# Binder substitutions against a BadM/Rrf2 family transcriptional regulator from Eubacteriales

Target sequence (possibly one domain of the protein): MNITQESDYAIRAILIMVKNPDREILDANTISELGNIPIRFLLKLLRKLTQGGVIKSYRGVNGGYSLNKAPKDINLKIVIEVIEGPICINRCLYDKETCSAGKGDNCAIHMALYEVQSKLIKELEAINFEGLKNGAW

Starting minibinder sequence: FYEIADDMLYILMNDFDDDSEEFDDMLEFLYMLKYSEESFEEFFENEENYKKFEKFKKNFPKYFGKDEELEELFKKFIKIISQ

The predicted pose of the binder on its target:
Amino acid sequence: MNITQESDYAIRAILIMVKNPDREILDANTISELGNIPIRFLLKLLRKLTQGGVIKSYRGVNGGYSLNKAPKDINLKIVIEVIEGPICINRCLYDKETCSAGKGDNCAIHMALYEVQSKLIKELEAINFEGLKNGAW
Amino acid sequence: FYEIADDMLYILMNDFDDDSEEFDDMLEFLYMLKYSEESFEEFFENEENYKKFEKFKKNFPKYFGKDEELEELFKKFIKIISQ
Repeated sequence: MNITQESDYAIRAILIMVKNPDREILDANTISELGNIPIRFLLKLLRKLTQGGVIKSYRGVNGGYSLNKAPKDINLKIVIEVIEGPICINRCLYDKETCSAGKGDNCAIHMALYEVQSKLIKELEAINFEGLKNGAW
Repeated sequence: FYEIADDMLYILMNDFDDDSEEFDDMLEFLYMLKYSEESFEEFFENEENYKKFEKFKKNFPKYFGKDEELEELFKKFIKIISQ
């Protein structure tokens, strides 16, 4: 798993919405300007975030986007998975038949990598946007 | 015609999972039109904008079969521009 520029921009976009509570609905142009996010990338990210249920879109001249969950209920795991798909640090974690280290199905390397992945997921889940709003940037 | 562009943009943003550059070009065109401060005539007097419109017009019908409202919106949009 790599945290791509797209995931970075998506996290930034959500943080902008969290930090501007007086403006329940923000249009794409405003998010682009406040976050210094190129509009072409932002439109793609907003589409994915909307379809993933993290944000909600609104039609009309006063339309735009709002959070679809409270900031405490949005975490880094959720945002990254909406953008990148399921978190997986190594291809070999899903294909036991490619593990030919001579230890059968109980490969110590596979078990170690699986534990690292589980810890990574847990740490990402622990970082929510209510904490990010109030913490270091 | 801004309302029609906004409706098309909304549908494309919510109902389609397409990662092609053609799809992204259509989104960007509709976005640019939605937020343009230029008059209709000024917008289309710009040769770059007209070329983007012709590309949009060529590619958009590929999506008609996926949403019934899109074809109606497109026809209204083209009718307004042709006047």

All structures and binding effects described here were computed, not measured.

## 1. Leu12Lys + Glu28Asp

This pair ranked far lower than the starting design. Binder Glu28, in helix 2, had formed a salt bridge with target Arg40, while Leu12, in helix 1, only grazed target Arg47. Aspartate keeps the charge with less reach, and lysine puts a charge in place of a hydrophobic side chain. The variant could not be placed reliably on the target, so its contacts were unknown.

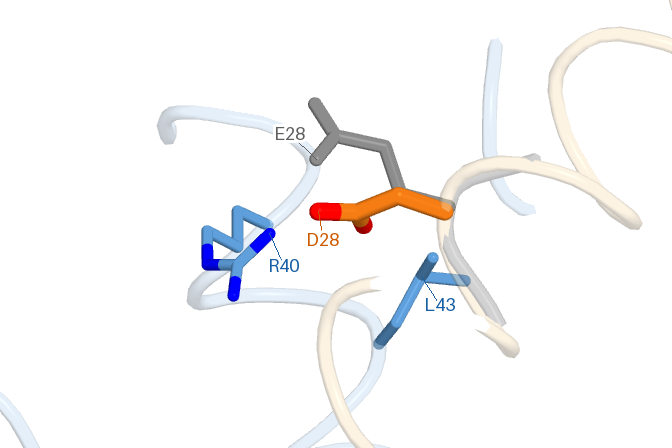
Glu28Asp near target Arg40 and Leu43, with the variant overlaid on the earlier pose, the old side chain gray, the new one orange and target residues blue. The close-ups each come from a single predicted structure, whose polar contacts are dashed; the text goes by what most predictions agree on, which may be fewer bonds.

## 2. Asp7Thr + Asp17Glu + Asp25Glu + Tyr31Phe

The calculation disfavored this set relative to the start. Binder Asp7, Asp17 and Asp25 had paired with target Arg59, Arg47 and Arg40, respectively, and Tyr31 had hydrogen-bonded to target Asn29. The substitutions removed one charge, lengthened the other acids and deleted the tyrosine hydroxyl. Any of these could have disturbed the polar contacts, but no dependable pose emerged to show which.

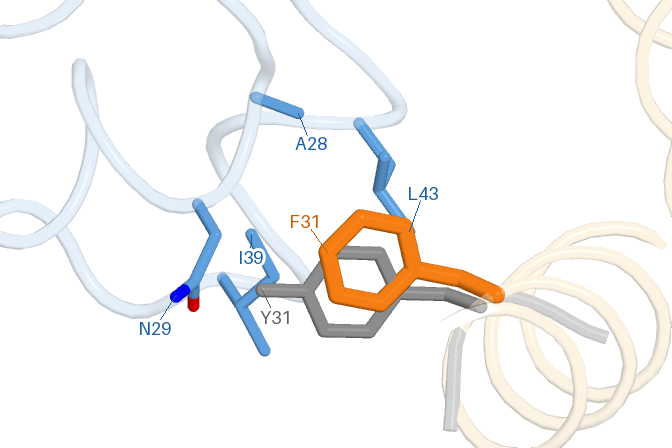
Tyr31Phe with target Ala28, Asn29, Ile39 and Leu43.

## 3. Asp7Leu + Glu21Leu

These leucines were expected to hurt binding compared with the start. Binder Glu21 had been only marginally in contact with target Arg40, whereas Asp7 had a salt bridge to target Arg59 that leucine cannot make. As in step 2, losing that pairing was a plausible cost, although the modelled placement was too uncertain to confirm it.

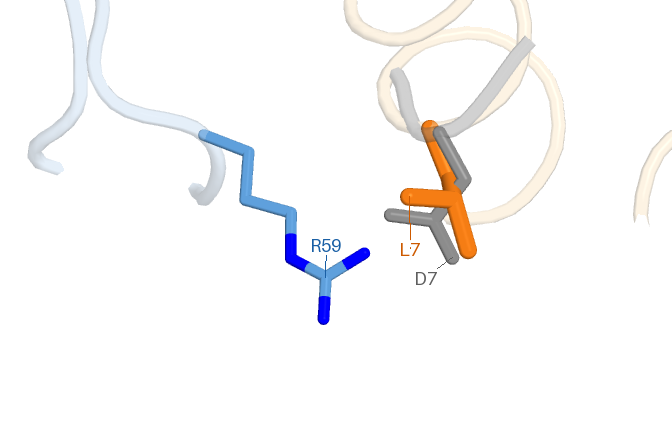
Asp7Leu beside target Arg59.

## 4. Asn14Gln + Asp18Ser + Leu27Glu + Glu28Lys

The combination was computed to be strongly unfavorable against the start, and its binding mode was unresolved. Binder Asn14 had hydrogen-bonded to target Ser57, and the Asp18 backbone to target Arg47. Glu27 introduced a charge where leucine had brushed the hydrophobic target Leu43. Lys28 reversed the charge facing target Arg40, which may have turned attraction into repulsion.

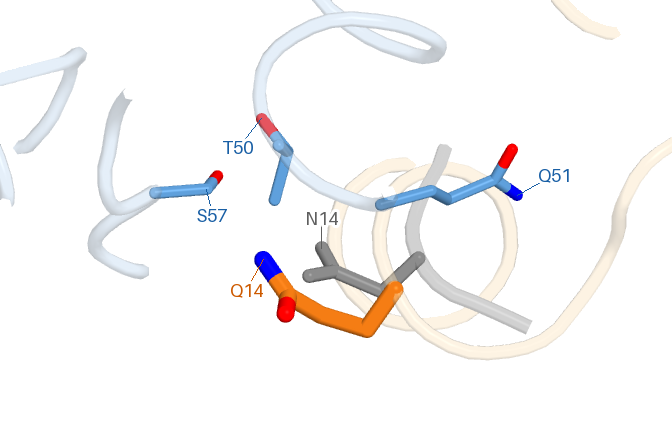
Asn14Gln with target Thr50, Gln51 and Ser57.

## 5. Ile11Arg + Leu12Tyr + Asp15Ser + Phe16Ala

This variant ranked lower than the start. Binder residues 11, 12 and 15 had made only glancing contact with the target. Phe16, in the loop after helix 1, had hydrogen-bonded to target Arg47 and Gln51 through its backbone, which alanine retains. The old contacts therefore offered little explanation, and the new ones could not be modelled reliably.

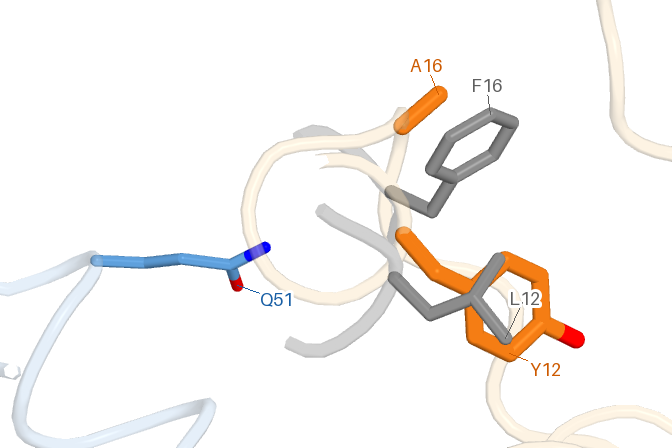
Phe16Ala and Leu12Tyr with target Gln51.

## 6. Leu12Lys + Leu27Tyr

The calculation heavily disfavored this pair relative to the start and gave no trustworthy complex. Binder Leu12 and Leu27 had lain at the fringes of target Arg47 and Leu43, respectively. Since every variant lacking Leu12 had ranked lower, that leucine may have supported the binder's own fold. The bulk of Tyr27 was another possible cause.

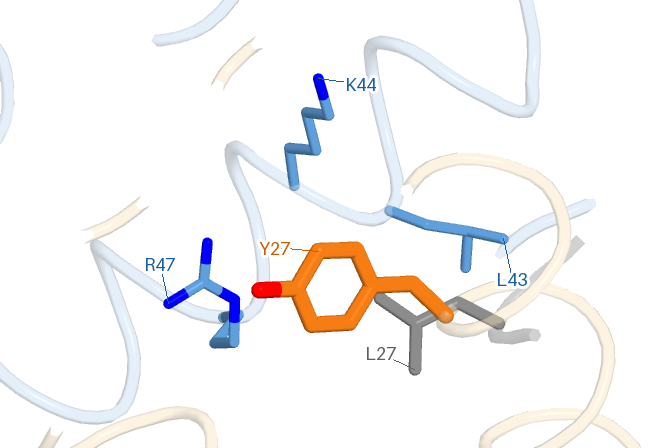
Leu27Tyr with target Leu43, Lys44 and Arg47.

## 7. Asp6Thr + Phe23Tyr

Together, these substitutions were expected to hurt relative to the start. Binder Asp6 had hydrogen-bonded to the backbone of target Gly60, and Phe23 had rested against target Arg47. Threonine is shorter and uncharged, so it may have been a poorer partner for that backbone, while tyrosine added a hydroxyl to a packed ring. The pose was too uncertain to test either idea.

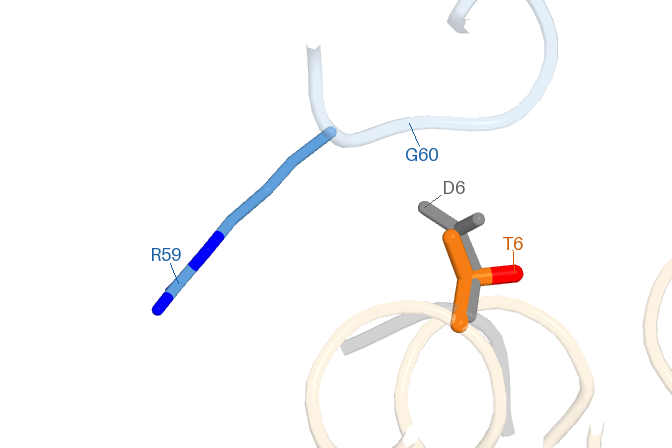
Asp6Thr with target Arg59 and Gly60.

## 8. Tyr10Thr + Glu21Lys + Phe23Gln + Lys34Leu

This set ranked below the start. Binder Tyr10 had lain across target Ser57, Tyr58 and Arg59, and Phe23 against target Arg47, so the interface lost the broad surfaces of both rings. Lys21 also brought positive charge near target Arg40, while Lys34 had only skimmed target Gly60. Lost packing was one possible cause, but the variant's position on the target remained unclear.

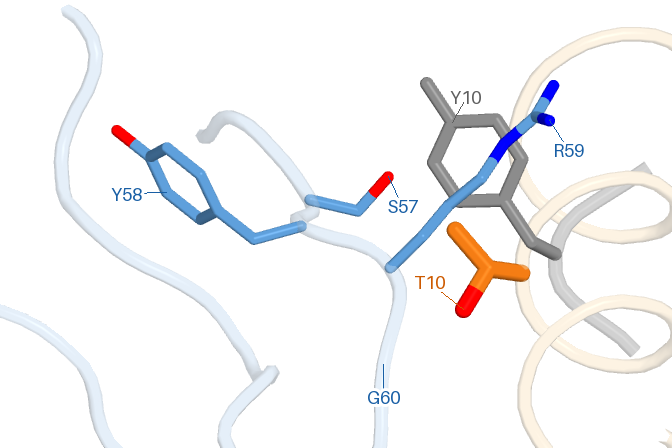
Tyr10Thr with target Ser57, Tyr58, Arg59 and Gly60.

## 9. Tyr10Leu + Asp17Gly + Asp24Met + Glu28Leu

The computed effect was unfavorable, leaving the start as the best design so far. The binder gave up the Tyr10 ring, the acids that had paired with target Arg47 (Asp17) and Arg40 (Glu28), and Asp24 at the edge of Arg40. Removing so much negative charge may have suited this basic surface poorly. With no reliable pose, none of the substitutions could be singled out.

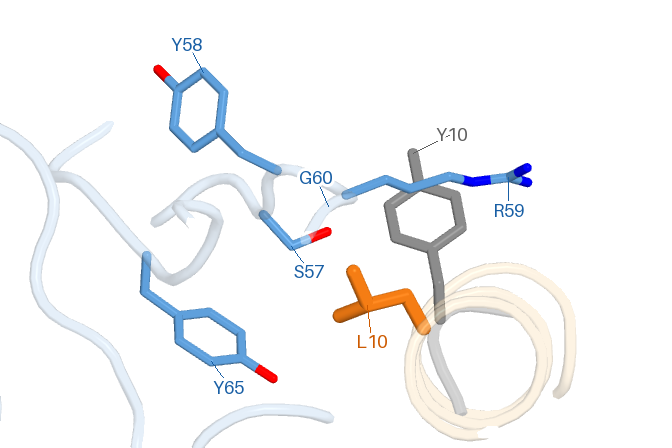
Tyr10Leu with target Ser57, Tyr58, Arg59, Gly60 and Tyr65.

## 10. Leu27Met + Tyr31His

This pair ranked higher than the start and was carried forward. Where binder Leu27 had only grazed target Leu43, the longer, flexible Met27 settled against target Arg47. His31 kept the tyrosine's hydrogen bond to target Asn29 and its packing with Ile39 and Leu43, though it no longer packed against Asn29.

Elsewhere, binder Asp24 gained a salt bridge to target Lys44, and Glu28 gained packing with target Arg40. This suggested a closer fit of helix 2, for which neither substitution could be credited alone.

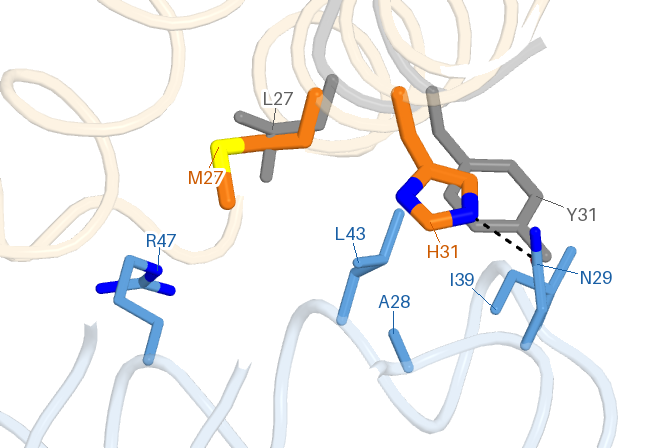
Tyr31His and Leu27Met with target Ala28, Asn29, Ile39, Leu43 and Arg47.

## 11. Glu21Gln + Tyr35Thr

The calculation rated this variant about level with the step 10 design, which was retained. In that design, binder Glu21 held target Arg40 through a backbone hydrogen bond and a salt bridge. Gln21 kept the former and replaced the latter with a neutral hydrogen bond. Binder residue 35 remained peripheral near target Asn29, and Met27 gained contact with target Leu43. The charge at position 21 thus appeared dispensable in this setting.

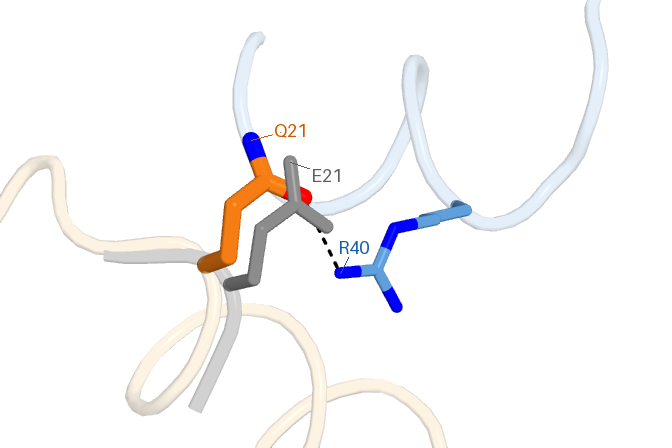
Glu21Gln beside target Arg40.

## 12. Glu21Asp + Glu28Leu + Tyr35Met + Glu71Lys

The calculation favored this set over the step 10 design, making it the best design so far. Binder Leu28 gave up the salt bridge to target Arg40 but still lay against that residue and added contact with target Leu43. Asp21 preserved the glutamate's interactions with Arg40. Met35 packed against target Asp27 and Asn29, which tyrosine had only brushed. Binder Lys71 made no persistent target contact, and Asp24 lost its salt bridge to target Lys44.

The added packing may have outweighed the lost charge pairs. Glu28Leu had also appeared in the lower-ranked step 9, so the result seemed to depend on the accompanying residues.

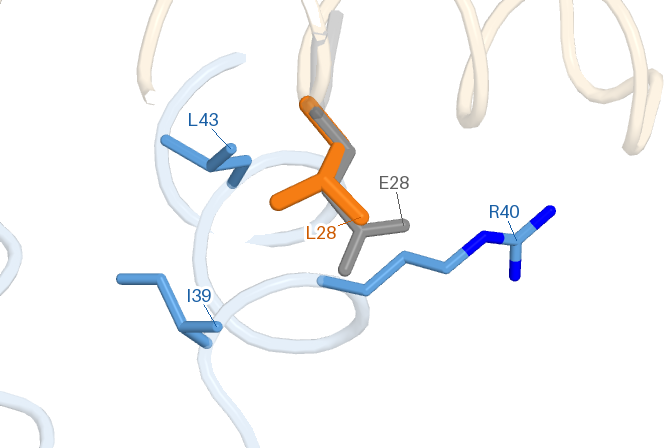
Glu28Leu with target Ile39, Arg40 and Leu43.

## 13. Asp15Leu + Leu28Glu

This pair was expected to hurt relative to step 12 and was dropped. Binder residue 15 stayed at the margin of target Gln51. Glu28 recovered the salt bridge to target Arg40 but lost contact with Leu43, which binder Met27 picked up. Meanwhile, binder Asp21 lost its own salt bridge to Arg40, and Asp24 its packing with target Lys44. The acids may have competed for the same arginine, making leucine more useful at position 28, although Asp15Leu could also have contributed.

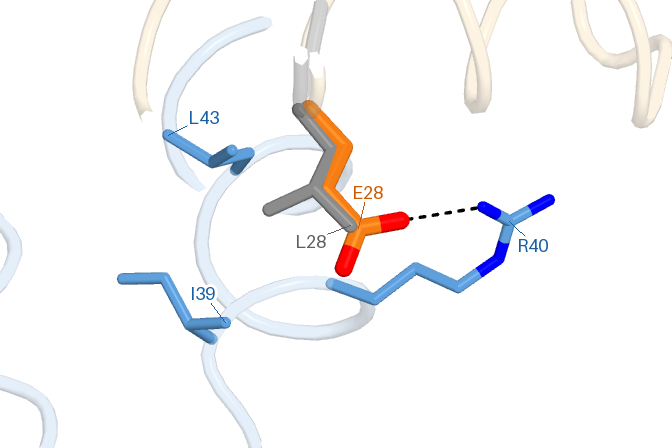
Leu28Glu with target Ile39, Arg40 and Leu43.

## 14. Asp6Tyr + Asp19Glu

The variant ranked far below the step 12 design and could not be positioned with confidence. Binder Asp6 had hydrogen-bonded to the target Gly60 backbone, and Asp19, in the loop, had bridged target Arg47 and Lys48. A bulky ring may have been unable to reproduce the first interaction, and a longer acid may have misaligned the second.

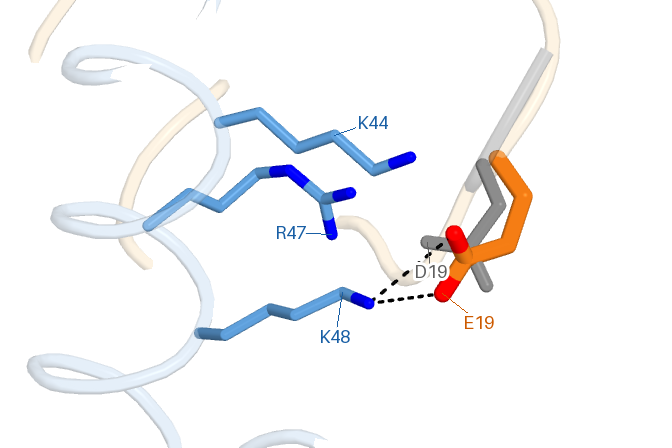
Asp19Glu with target Lys44, Arg47 and Lys48.

## 15. Phe1Met + Tyr2Arg

These substitutions were computed to be favorable relative to step 12 and were carried forward. Both lay at the binder's N-terminus, and neither position touched the target consistently before or after. Interface contacts did not explain the gain.

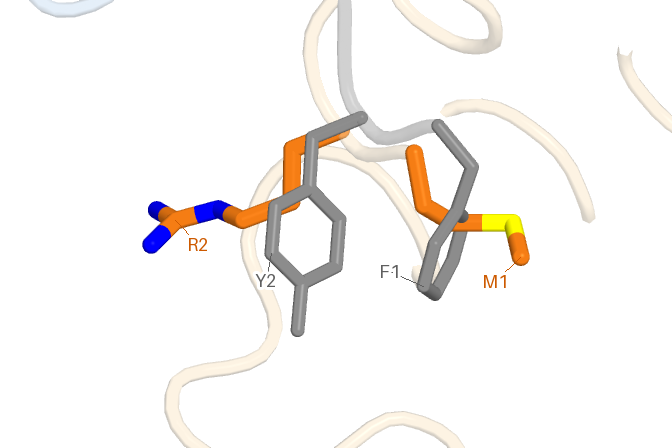
Phe1Met and Tyr2Arg, with no target residue close enough to draw.

## 16. Met13Ser + Phe16Met + Asp19Leu + Asp25Asn

The calculation strongly disfavored this set against the step 15 design. Binder Met13 had nestled against target Leu46, Arg47 and Tyr65, with its backbone bonded to Gln51. Phe16 had made backbone bonds to Arg47 and Gln51, while Asp19 and Asp25 had supplied salt bridges.

The variant adopted a different pose, with binder Ser13 against target Lys44, Met16 against Phe41, Leu19 against Arg40, and Asn25 disengaged. Losing a hydrophobic anchor together with these charges may have removed what held the original orientation.

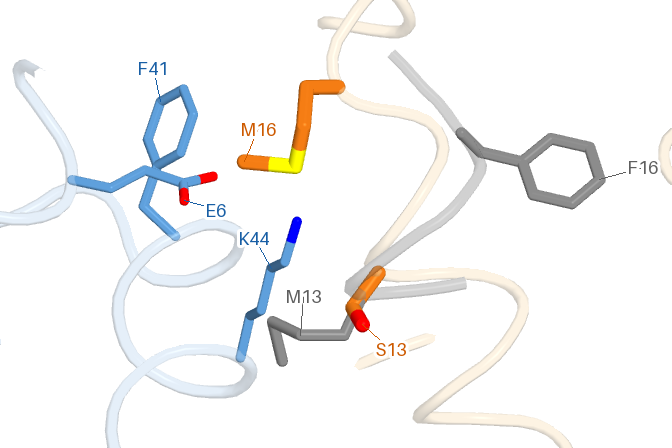
Met13Ser and Phe16Met with target Glu6, Phe41 and Lys44, the earlier binder overlaid on the variant's pose.

## 17. Ile4Leu + Phe64Ala

This pair ranked far lower than the step 15 design. Neither binder position, in helices 1 and 4, had lasting contact with the target. Even so, packing was lost between binder Tyr10 and target Ser57, Asp19 and target Lys44, and Met35 and target Asp27. The effect was presumably indirect, perhaps because removing the large Phe64 ring loosened the binder's fold.

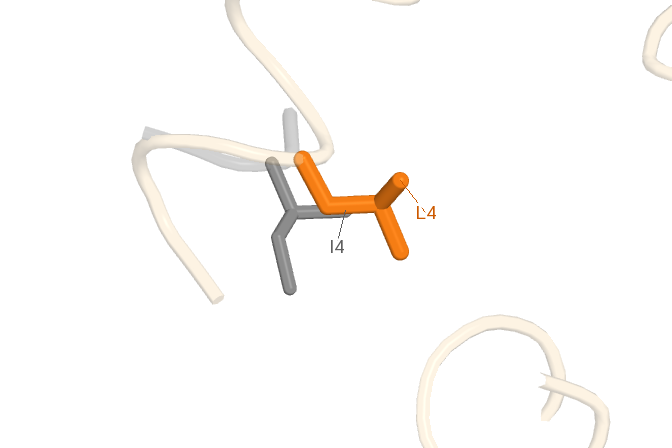
Ile4Leu, with no target residue close enough to draw.

## 18. Asp6Ala + Glu68Pro

These substitutions were expected to hurt greatly relative to step 15, and no dependable pose was obtained. Alanine at binder position 6 cannot make the side-chain hydrogen bond to the target Gly60 backbone. Glu68 had no stable target contact, but proline could have disrupted helix 5.

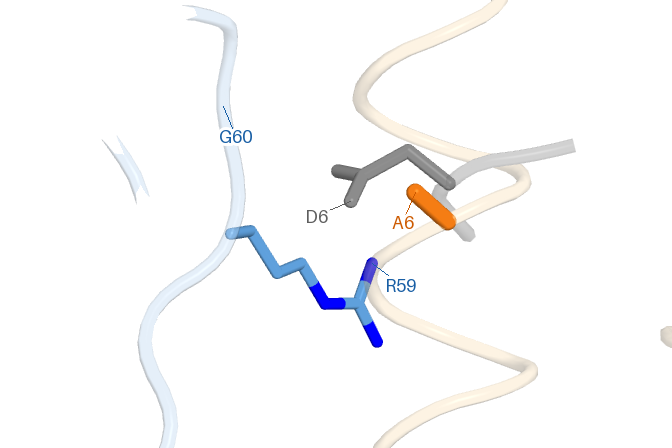
Asp6Ala with target Arg59 and Gly60, the variant overlaid on the earlier pose.

## What the predictions favor for this target

The step 15 design was the best overall, ranking far higher than the start with a confidently predicted interface. It carried Phe1Met + Tyr2Arg + Glu21Asp + Leu27Met + Glu28Leu + Tyr31His + Tyr35Met + Glu71Lys.

Final sequence: MREIADDMLYILMNDFDDDSDEFDDMMLFLHMLKMSEESFEEFFENEENYKKFEKFKKNFPKYFGKDEELKELFKKFIKIISQ

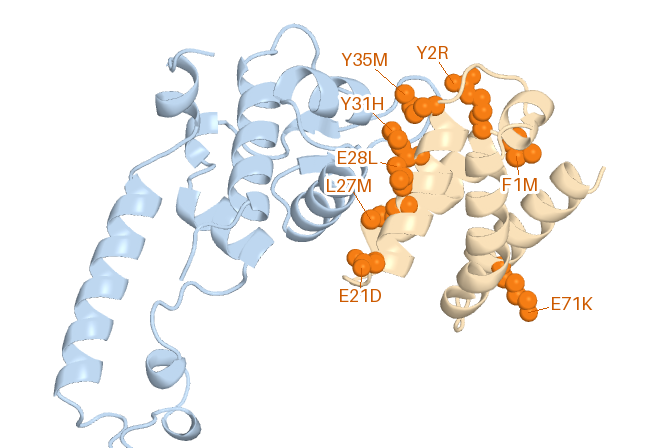
The final complex, with the target pale blue, the binder pale orange and side chains that differ from the start as orange spheres.

The predictions favored an acidic binder face against this basic site. In the final model, binder Asp7 paired with target Arg59, Asp17 with Arg47, Asp19 with Arg47 and Lys48, and Asp21 and Asp25 with Arg40. Asp24 again paired with Lys44, and the backbone of binder residues 16 and 18 hydrogen-bonded to Arg47. Short polar side chains served at binder Asp6 and Asn14, meeting the target Gly60 backbone and Ser57.

Among these polar contacts, the models favored substantial packing groups. Binder Tyr10 lay against target Ser57 and Arg59, Met13 against Leu46, Arg47 and Tyr65, and Phe23 and Met27 against Arg47. Leucine at binder position 28 was preferred to a further acid, as it reached both Arg40 and Leu43. His31 combined a hydrogen bond to target Asn29 with packing on Ile39 and Leu43, and Met35 met target Asp27.

Because substitutions always came in groups, the cautions apply to combinations. The calculations disfavored sets that replaced binder Asp6, Asp7, Asp17, Asp19 or Asp25, shrank Tyr10 or Met13, or placed lysine near target Arg40. They also argued against disturbing likely supports of the fold, such as binder Leu12 and Phe64, or putting proline into a helix.